# Fitting a nanobody to ribosomal protein bS16

Small ribosomal subunit protein bS16, from bacteria, presents a chemically mixed site, with aromatic and aliphatic side chains lying among charged ones across several strands and a loop. A binder must cover the nonpolar patches while leaving the nearby charges and backbone groups with partners or with access to water.

Target sequence: MAVRIRLARFGAKKKPFYRVVVAESFFPRDGRFLDVVGTYDPRDKEKGLNLNLESIHQWVNRGAELTDTVRRIVKKAETSVRAEQ

Starting nanobody sequence: QVQLVESGGGLVQPGGSLRLSCAASGSTSSIFLMGWYRQAPGEQRESVASMSVGGSTFYADSVKGRFTISRDNAKNTVALQMNSLKPEDTAVYYCHAEDNYGGEINEYWGQGTQVTVSS

Predicted starting complex, target first:
């Protein structure tokens, strides 16, 4: 039984906003959200990405898989944190 | 259907505290996120604090360290402890919940409660 960290669309049709969710993937249509680990607003270049990296890493350690999109934004967030330290 | 019932708003002096509470009722089994937004006159509604079913929290930068969201797991209730209140915290505060019933994110809003921080 797979658990996946993915984007879930949220917000108005012309103003997309995403939750970064942890969801069951066994029955994708019926998969329950197990956690929310971030938000992503593609229109806000400065503060559009807000991730709980600790929570994401804990889920991955427990076997969760990232979608390609989430993998890219996690890598981006990790790079930004390192540059600011 | 989900109904949200808020309480705890009011008038407080700068530096004071208030505690907001919100309870969800109805078909609540798929709620994955609860929290608060606020809106001051002439401003856009903004997220203040939220807590996921998994216990993750999010706070707006302007309230970090001053506001604390907490949750009663048994009752689908969240509370917002607001300390060190400032005049710029004055707004209508709305309880907000999200579920994924039917495979899509659905939002629910309370009626709003006024918080006024003024001498």
């Amino acid at each position: 039984m797979a658990v996946r960290i993915r984007l879930a669309r949220f917000g108005a049709k012309k103003k997309p906003f995403y939750r970064v969710v942890v969801a069951e993937s066994f029955f994708p249509r019926d998969g329950r959200f197990l956690d929310v680990v971030g938000t992503y607003d593609p229109r806000d270049k400065e503060k559009g990405l807000n991730l709980n990296l600790e929570s994401i890493h804990q889920w991955v350690n427990r076997g969760a898989e990232l979608t390609d999109t989430v993998r890219r934004i996690v890598k981006k967030a990790e790079t930004s944190v390192r540059a600011e330290q | 259907q989900v109904q949200l019932v808020e309480s705890g708003g009011g008038l407080v002096q700068p530096g004071g505290s208030l505690r907001l509470s919100c309870a969800a009722s109805g078909s609540t089994s798929s709620i994955f996120l609860m929290g608060w937004y606020r809106q001051a006159p002439g401003e856009q509604r903004e997220s203040v604090a939220s807590m996921s079913v998994g216990g993750s929290t999010f706070y707006a930068d302007s309230v970090k360290g001053r506001f604390t969201i907490s949750r009663d797991n048994a009752k689908n209730t969240v509370a917002l402890q607001m300390n060190s209140l400032k005049p710029e915290d004055t707004a209508v505060y709305y309880c907000h919940a999200e579920d994924n019933y039917g495979g899509e994110i659905n939002e629910y809003w309370g009626q709003g409660t006024q918080v006024t921080v003024s001498s």

Numbering runs sequentially along each chain, without an antibody scheme. Nothing here has been made or tested; all structures and outcomes are computed.

At the start, the nanobody's CDR1 rests against target Arg19, Phe33 and Val36, and CDR2 hydrogen-bonds to target Asp35. CDR3 covers target Phe10 and Phe33, while its Glu98 forms a salt bridge with target Arg19. Each mutant is built on, and compared with, the best design so far. Substituted residues always belong to the nanobody.

## Ser30 to Thr and Ser56 to Gly

This pair leaves predicted binding about the same. In CDR1, Thr30 packs against target Arg32, which serine only grazes. In CDR2, Gly56 gives up faint contacts with target Asp35, Val36 and Ser55, and nanobody Leu33 loses target Arg19. Gains and losses may cancel, and neither substitution is kept.

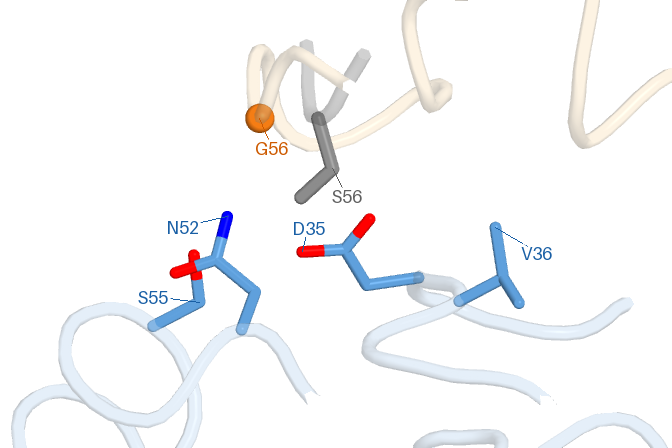
Ser56 to Gly near target Asp35, Val36, Asn52 and Ser55, with the old side chain gray, the new one orange and target residues blue. Here and below, any dashes link polar atoms that lie close in one sampled model; the description keeps to bonds found in a majority of the models.

## Gly54 to Arg and His96 to Tyr

The modelled interaction gets weaker. CDR2's Gly54 lies lightly against target Leu34 and Asp35, and CDR3's His96 against target Phe10 and Arg19. Both replacements add bulk, but the mutant has no reliable placement, and their effects cannot be separated.

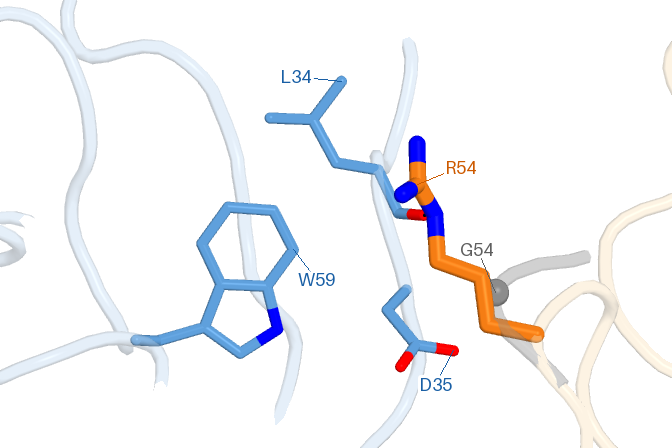
Gly54 to Arg, with target Leu34, Asp35 and Trp59.

## Asn100 to Phe

Phenylalanine at this CDR3 position is predicted to bind more weakly. Asparagine hydrogen-bonds to the backbone of target Gly31 and lies against target Phe33. A phenyl ring cannot supply that bond, which may be why no dependable pose emerges.

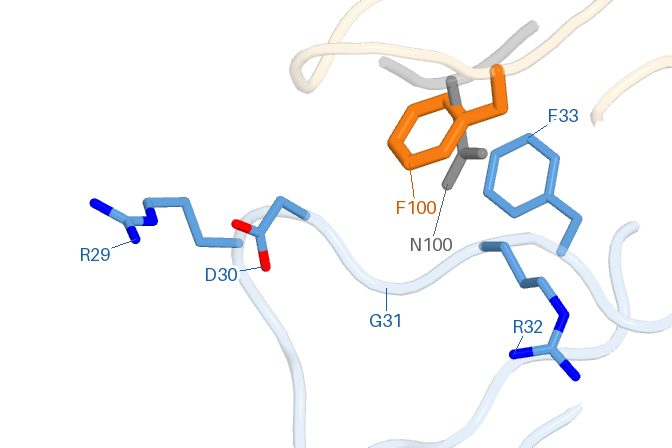
Asn100 to Phe, with target Arg29 through Phe33.

## Gly54 to Leu

Predicted binding weakens, and the docking becomes uncertain. With His96 unchanged, this mutant isolates position 54, suggesting that a large side chain fits poorly beside target Leu34 and Asp35.

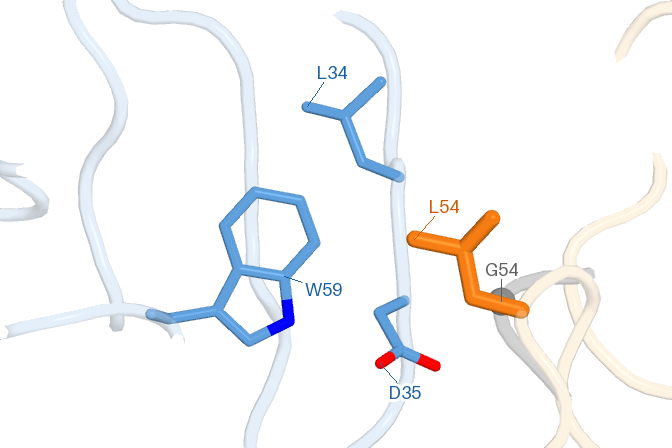
Gly54 to Leu, with target Leu34, Asp35 and Trp59.

## Asn100 to Tyr

This mutant is predicted to bind more weakly and has no convincing pose. Tyrosine can hydrogen-bond, but its hydroxyl probably sits too far out to replace asparagine's link to target Gly31.

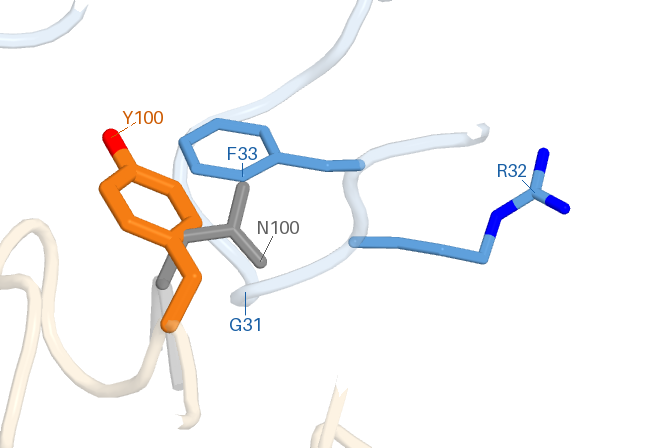
Asn100 to Tyr, with target Gly31, Arg32 and Phe33.

## Asn100 to Met

With methionine, the modelled interaction weakens and the pose is unresolved. Even a flexible side chain fails to replace asparagine, so the missing amide beside target Gly31 may matter more than ring rigidity.

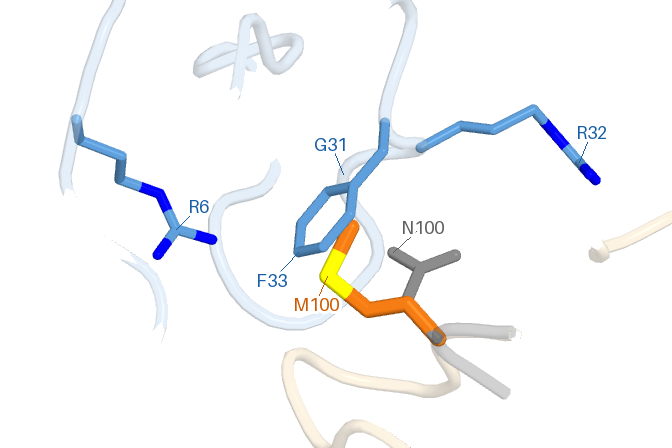
Asn100 to Met, laid onto the earlier design's pose, with target Arg6, Gly31, Arg32 and Phe33.

## Ile105 to Met

The mutant is predicted to bind more tightly and becomes the best design so far. In CDR3, isoleucine contacts target Ala8, Phe10, Arg19 and Phe33, whereas methionine keeps only the phenylalanines. Elsewhere, nanobody Phe32, Val53 and Phe58 gain packing against target Phe10, Asp35 and Thr39, respectively. An unbranched, sulfur-containing chain suits aromatic neighbors and may let the whole interface settle.

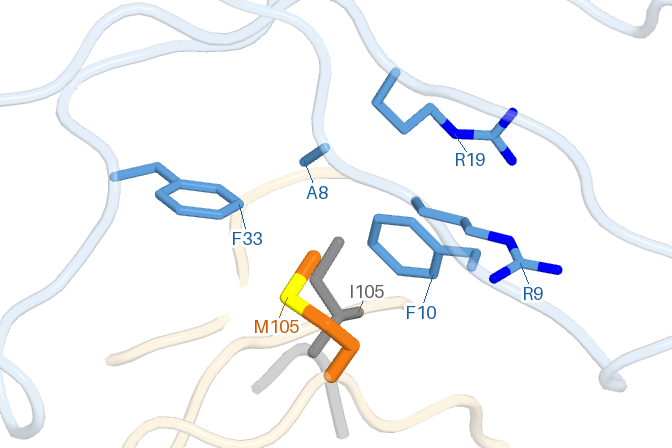
Ile105 to Met, with target Ala8, Arg9, Phe10, Arg19 and Phe33.

## Asn100 to Ser

Serine gives weaker predicted binding. It preserves the hydrogen bond to target Gly31 but packs against that glycine instead of target Phe33. Taken together, the substitutions here suggest a need for both a polar group and asparagine's particular reach.

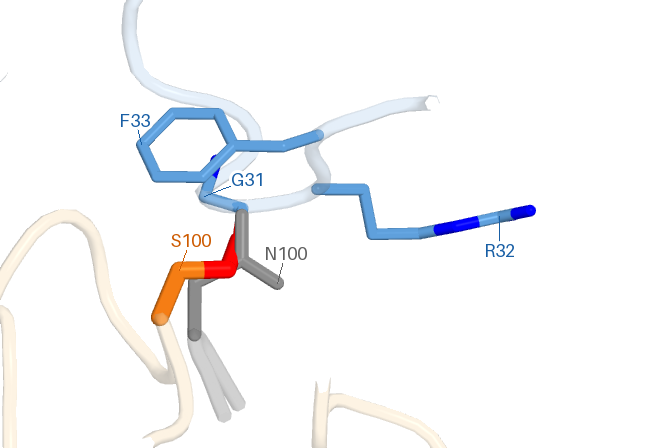
Asn100 to Ser, with target Gly31, Arg32 and Phe33.

## Gly102 to Asp

The modelled interaction is essentially unchanged, and the substitution is dropped. Glycine in CDR3 brushes target Arg29 and Asp30, while aspartate finds no lasting partner. Nanobody Tyr37 gains a hydrogen bond to target Arg19, without evident benefit.

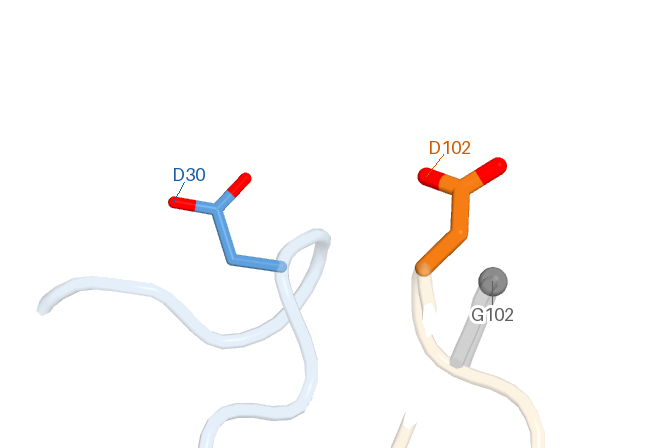
Gly102 to Asp, with target Asp30.

## Ser52 to Tyr and Glu107 to Tyr

Together these are predicted to bind much more weakly, with no trustworthy pose. CDR2's Ser52 hydrogen-bonds to target Asp35 and the backbone of target Val36, while CDR3's Glu107 only skims target Phe17. Crowding at position 52 is plausible, although either tyrosine could contribute.

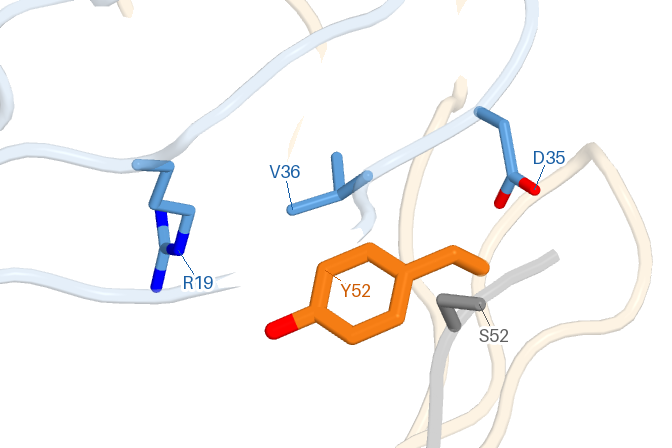
Ser52 to Tyr, with target Arg19, Asp35 and Val36.

## Leu33 to Gln

The modelled interaction gets weaker. Leucine in CDR1 packs against target Arg19, whereas polar glutamine makes only glancing contact with it and target Val36. CDR2's hydrogen bonds rearrange, and nanobody Phe32 loses target Phe10. Leucine's nonpolar shape may fit better along the arginine's hydrocarbon stem.

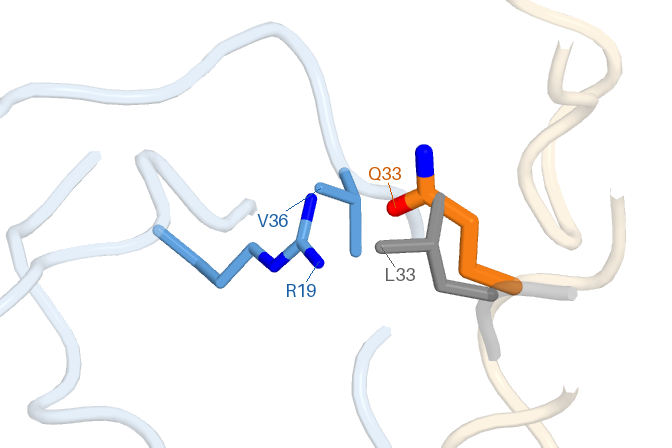
Leu33 to Gln, with target Arg19 and Val36.

## Leu33 to Ile

Isoleucine is predicted to bind more weakly, although it keeps target Arg19 and adds target Val36. Nanobody Val53 loses target Asp35, and nanobody Phe58 trades target Thr39 and Asn50 for Val36. Branching nearer the backbone may displace CDR2, so hydrophobicity alone seems insufficient.

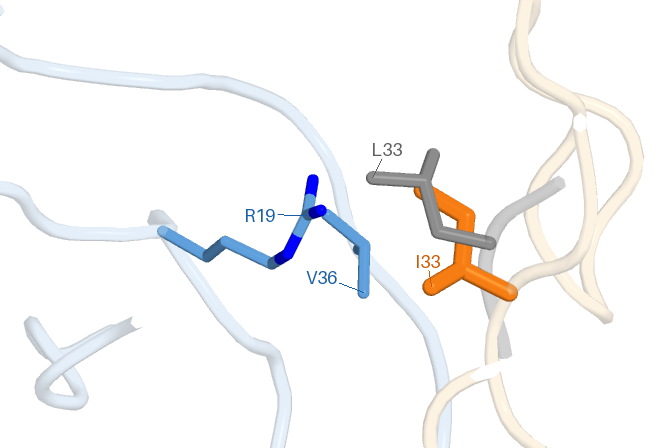
Leu33 to Ile, with target Arg19 and Val36.

## Gly103 to Gln

Predicted binding holds roughly steady, so glycine stays. This CDR3 substitution exchanges a backbone hydrogen bond with target Arg29 for packing against target Asp30, apparently an even trade.

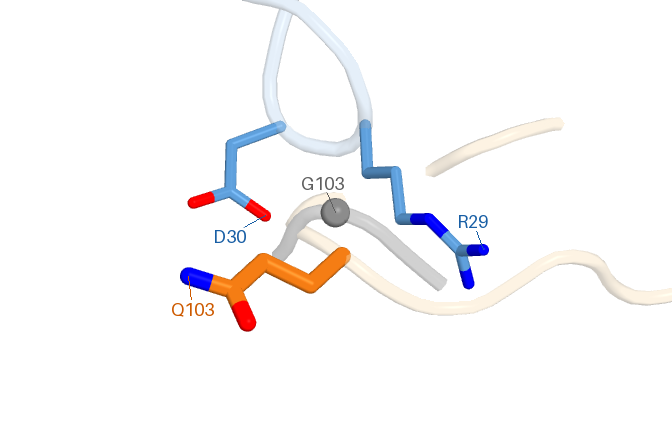
Gly103 to Gln, with target Arg29 and Asp30.

## Ser52 to Pro

The modelled interaction gets far weaker, and no clear pose remains. Proline removes the hydroxyl that bonds to target Asp35 and Val36. Its ring also constrains the backbone and may distort CDR2.

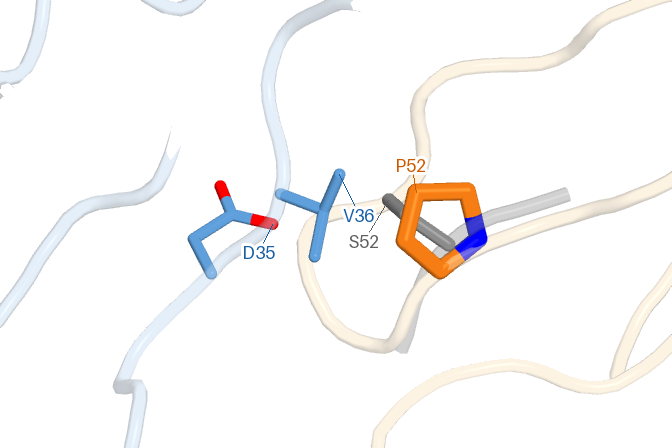
Ser52 to Pro, with target Asp35 and Val36.

## Ser52 to Gly and Phe58 to Leu

This mutant is predicted to bind much more tightly and becomes the best design so far, carrying Met105 forward. Gly52 gives up serine's hydrogen bonds and only brushes target Asp35 and Val36. Leu58, also in CDR2, keeps phenylalanine's contacts with target Val37, Gly38 and Asn50, and exchanges target Thr39 for Leu51 and Asn52.

Nanobody Gly54 now forms a backbone-to-backbone hydrogen bond with target Leu34. Nanobody Val53 shifts onto that leucine and Leu33 gains target Val36, while nanobody Asn100 loses target Phe33. Smaller side chains may let CDR2 lie closer to the target strand, but neither substitution can be credited alone. Serine's hydroxyl is evidently dispensable in this combination, so tyrosine and proline may suffer more from their shapes.

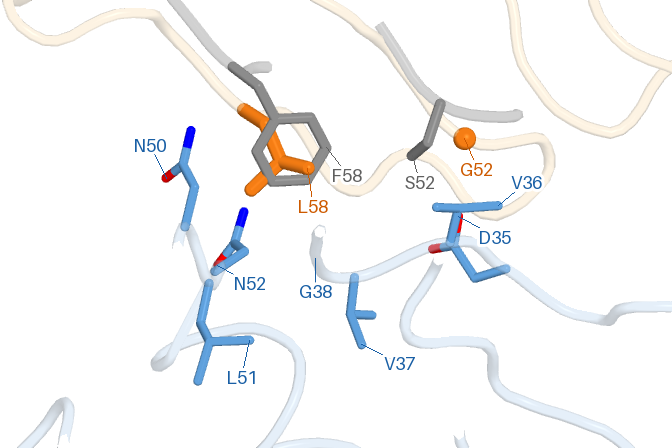
Phe58 to Leu and Ser52 to Gly, with target Asp35 through Gly38 and Asn50 through Asn52.

## Gly55 to Pro

Predicted binding becomes far weaker. Glycine's backbone hydrogen-bonds to target Asp35, whereas proline, lacking an amide hydrogen, merely packs there. Nanobody Gly54 also loses its bonds to target Leu34 and Asp35. Nanobody Ser56 gains a bond to Asp35 but loses one to target Asn52. The CDR2 turn appears to work as a unit.

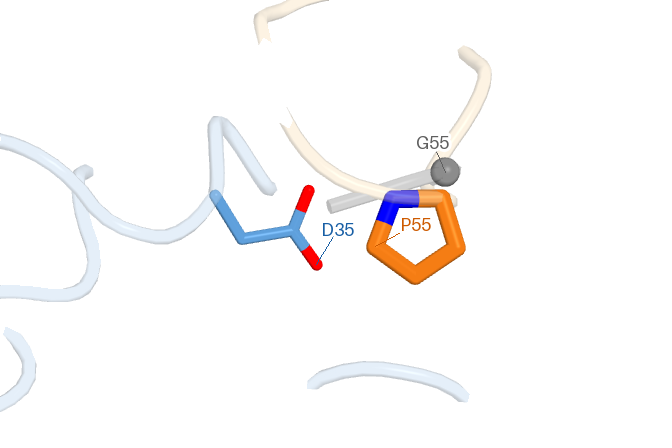
Gly55 to Pro, with target Asp35.

## Gly54 to Ser and Gly103 to Phe

The pair is predicted to bind much more weakly and cannot be placed reliably. Beforehand, Gly54 bonds through its backbone to target Leu34 and Asp35, while Gly103 hardly meets target Asp30. The result fits a need for glycine at 54, although Phe103 may share responsibility.

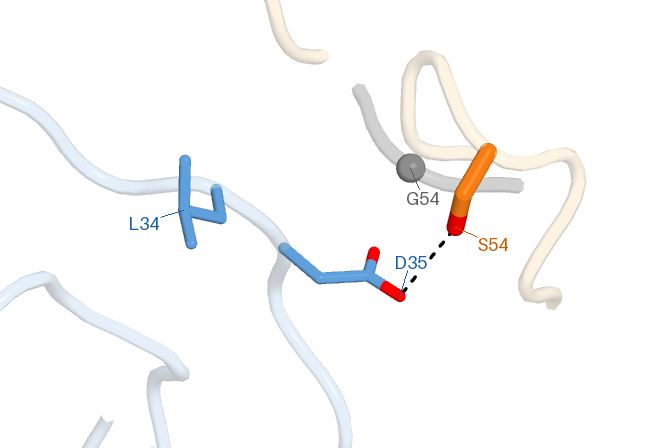
Gly54 to Ser, with target Leu34 and Asp35.

## Glu107 to Arg

Reversing this charge makes little difference to the modelled interaction, and it is not kept. Glutamate now has no persistent target contact. Arginine packs against target Phe10 but approaches the like charge of target Arg19, which may offset the gain.

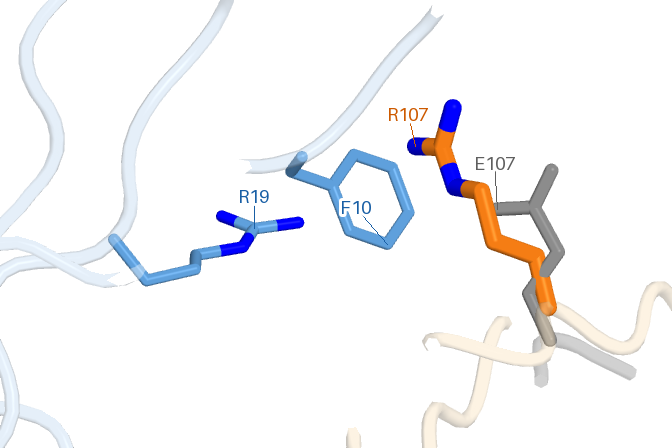
Glu107 to Arg, with target Phe10 and Arg19.

## Leu33 to Pro

The modelled interaction gets much weaker, leaving the pose undetermined. Leucine spans target Arg19 and Val36; proline probably lacks that reach and may also disturb the nanobody's backbone.

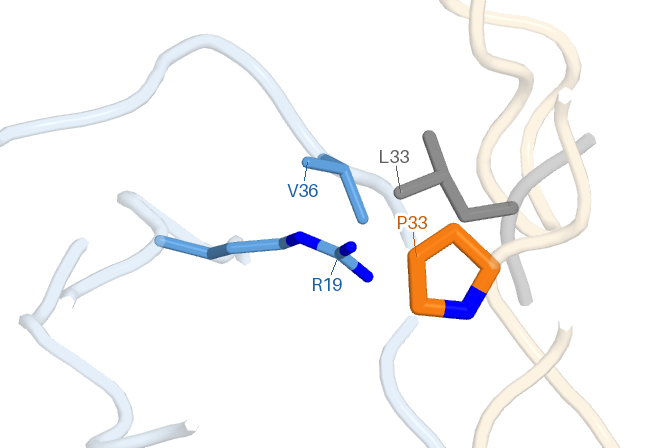
Leu33 to Pro, with target Arg19 and Val36.

## What this target wants from a binder

The best design overall combines Ile105 to Met, Ser52 to Gly and Phe58 to Leu. It is predicted to bind much more tightly than the start, with moderate confidence in the modelled interface.

Final sequence: QVQLVESGGGLVQPGGSLRLSCAASGSTSSIFLMGWYRQAPGEQRESVASMGVGGSTLYADSVKGRFTISRDNAKNTVALQMNSLKPEDTAVYYCHAEDNYGGEMNEYWGQGTQVTVSS

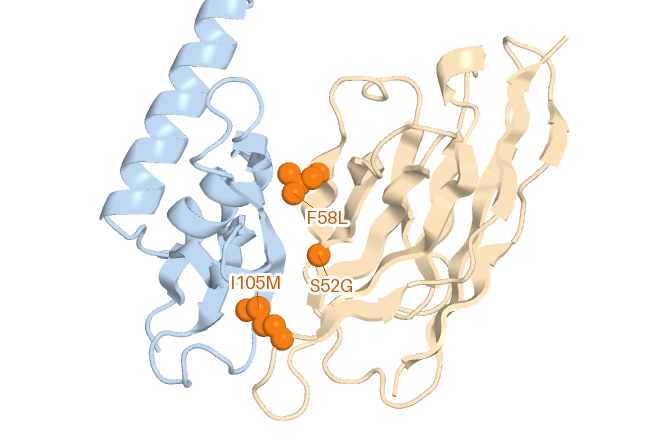
The whole final complex, target pale blue and nanobody pale orange, with side chains that differ from the start as orange spheres.

The predictions favor a compact CDR2 whose backbone, from Val53 to Ser56, hydrogen-bonds to target Asp35. They favor glycine at 54 and 55, and Gly52 together with Leu58, which lies over target Val37, Gly38 and Asn50 through Asn52.

Nonpolar packing comes from nanobody Phe32 against target Phe33 and Val36, Leu33 against target Arg19 and Val36, and Met105 against target Phe10 and Phe33. Nanobody Asn100 supplies an amide for the backbone of target Asp30 and Gly31. Nanobody Glu98 retains its salt bridge to target Arg19, though it is never varied.

The predictions disfavor proline at nanobody positions 33, 52 and 55, bulk at 54, and every tested replacement for Leu33 or Asn100, while single substitutions at 102, 103 and 107 offer little. Above all, they favor side chains that fit without displacing the backbone hydrogen bonds around them.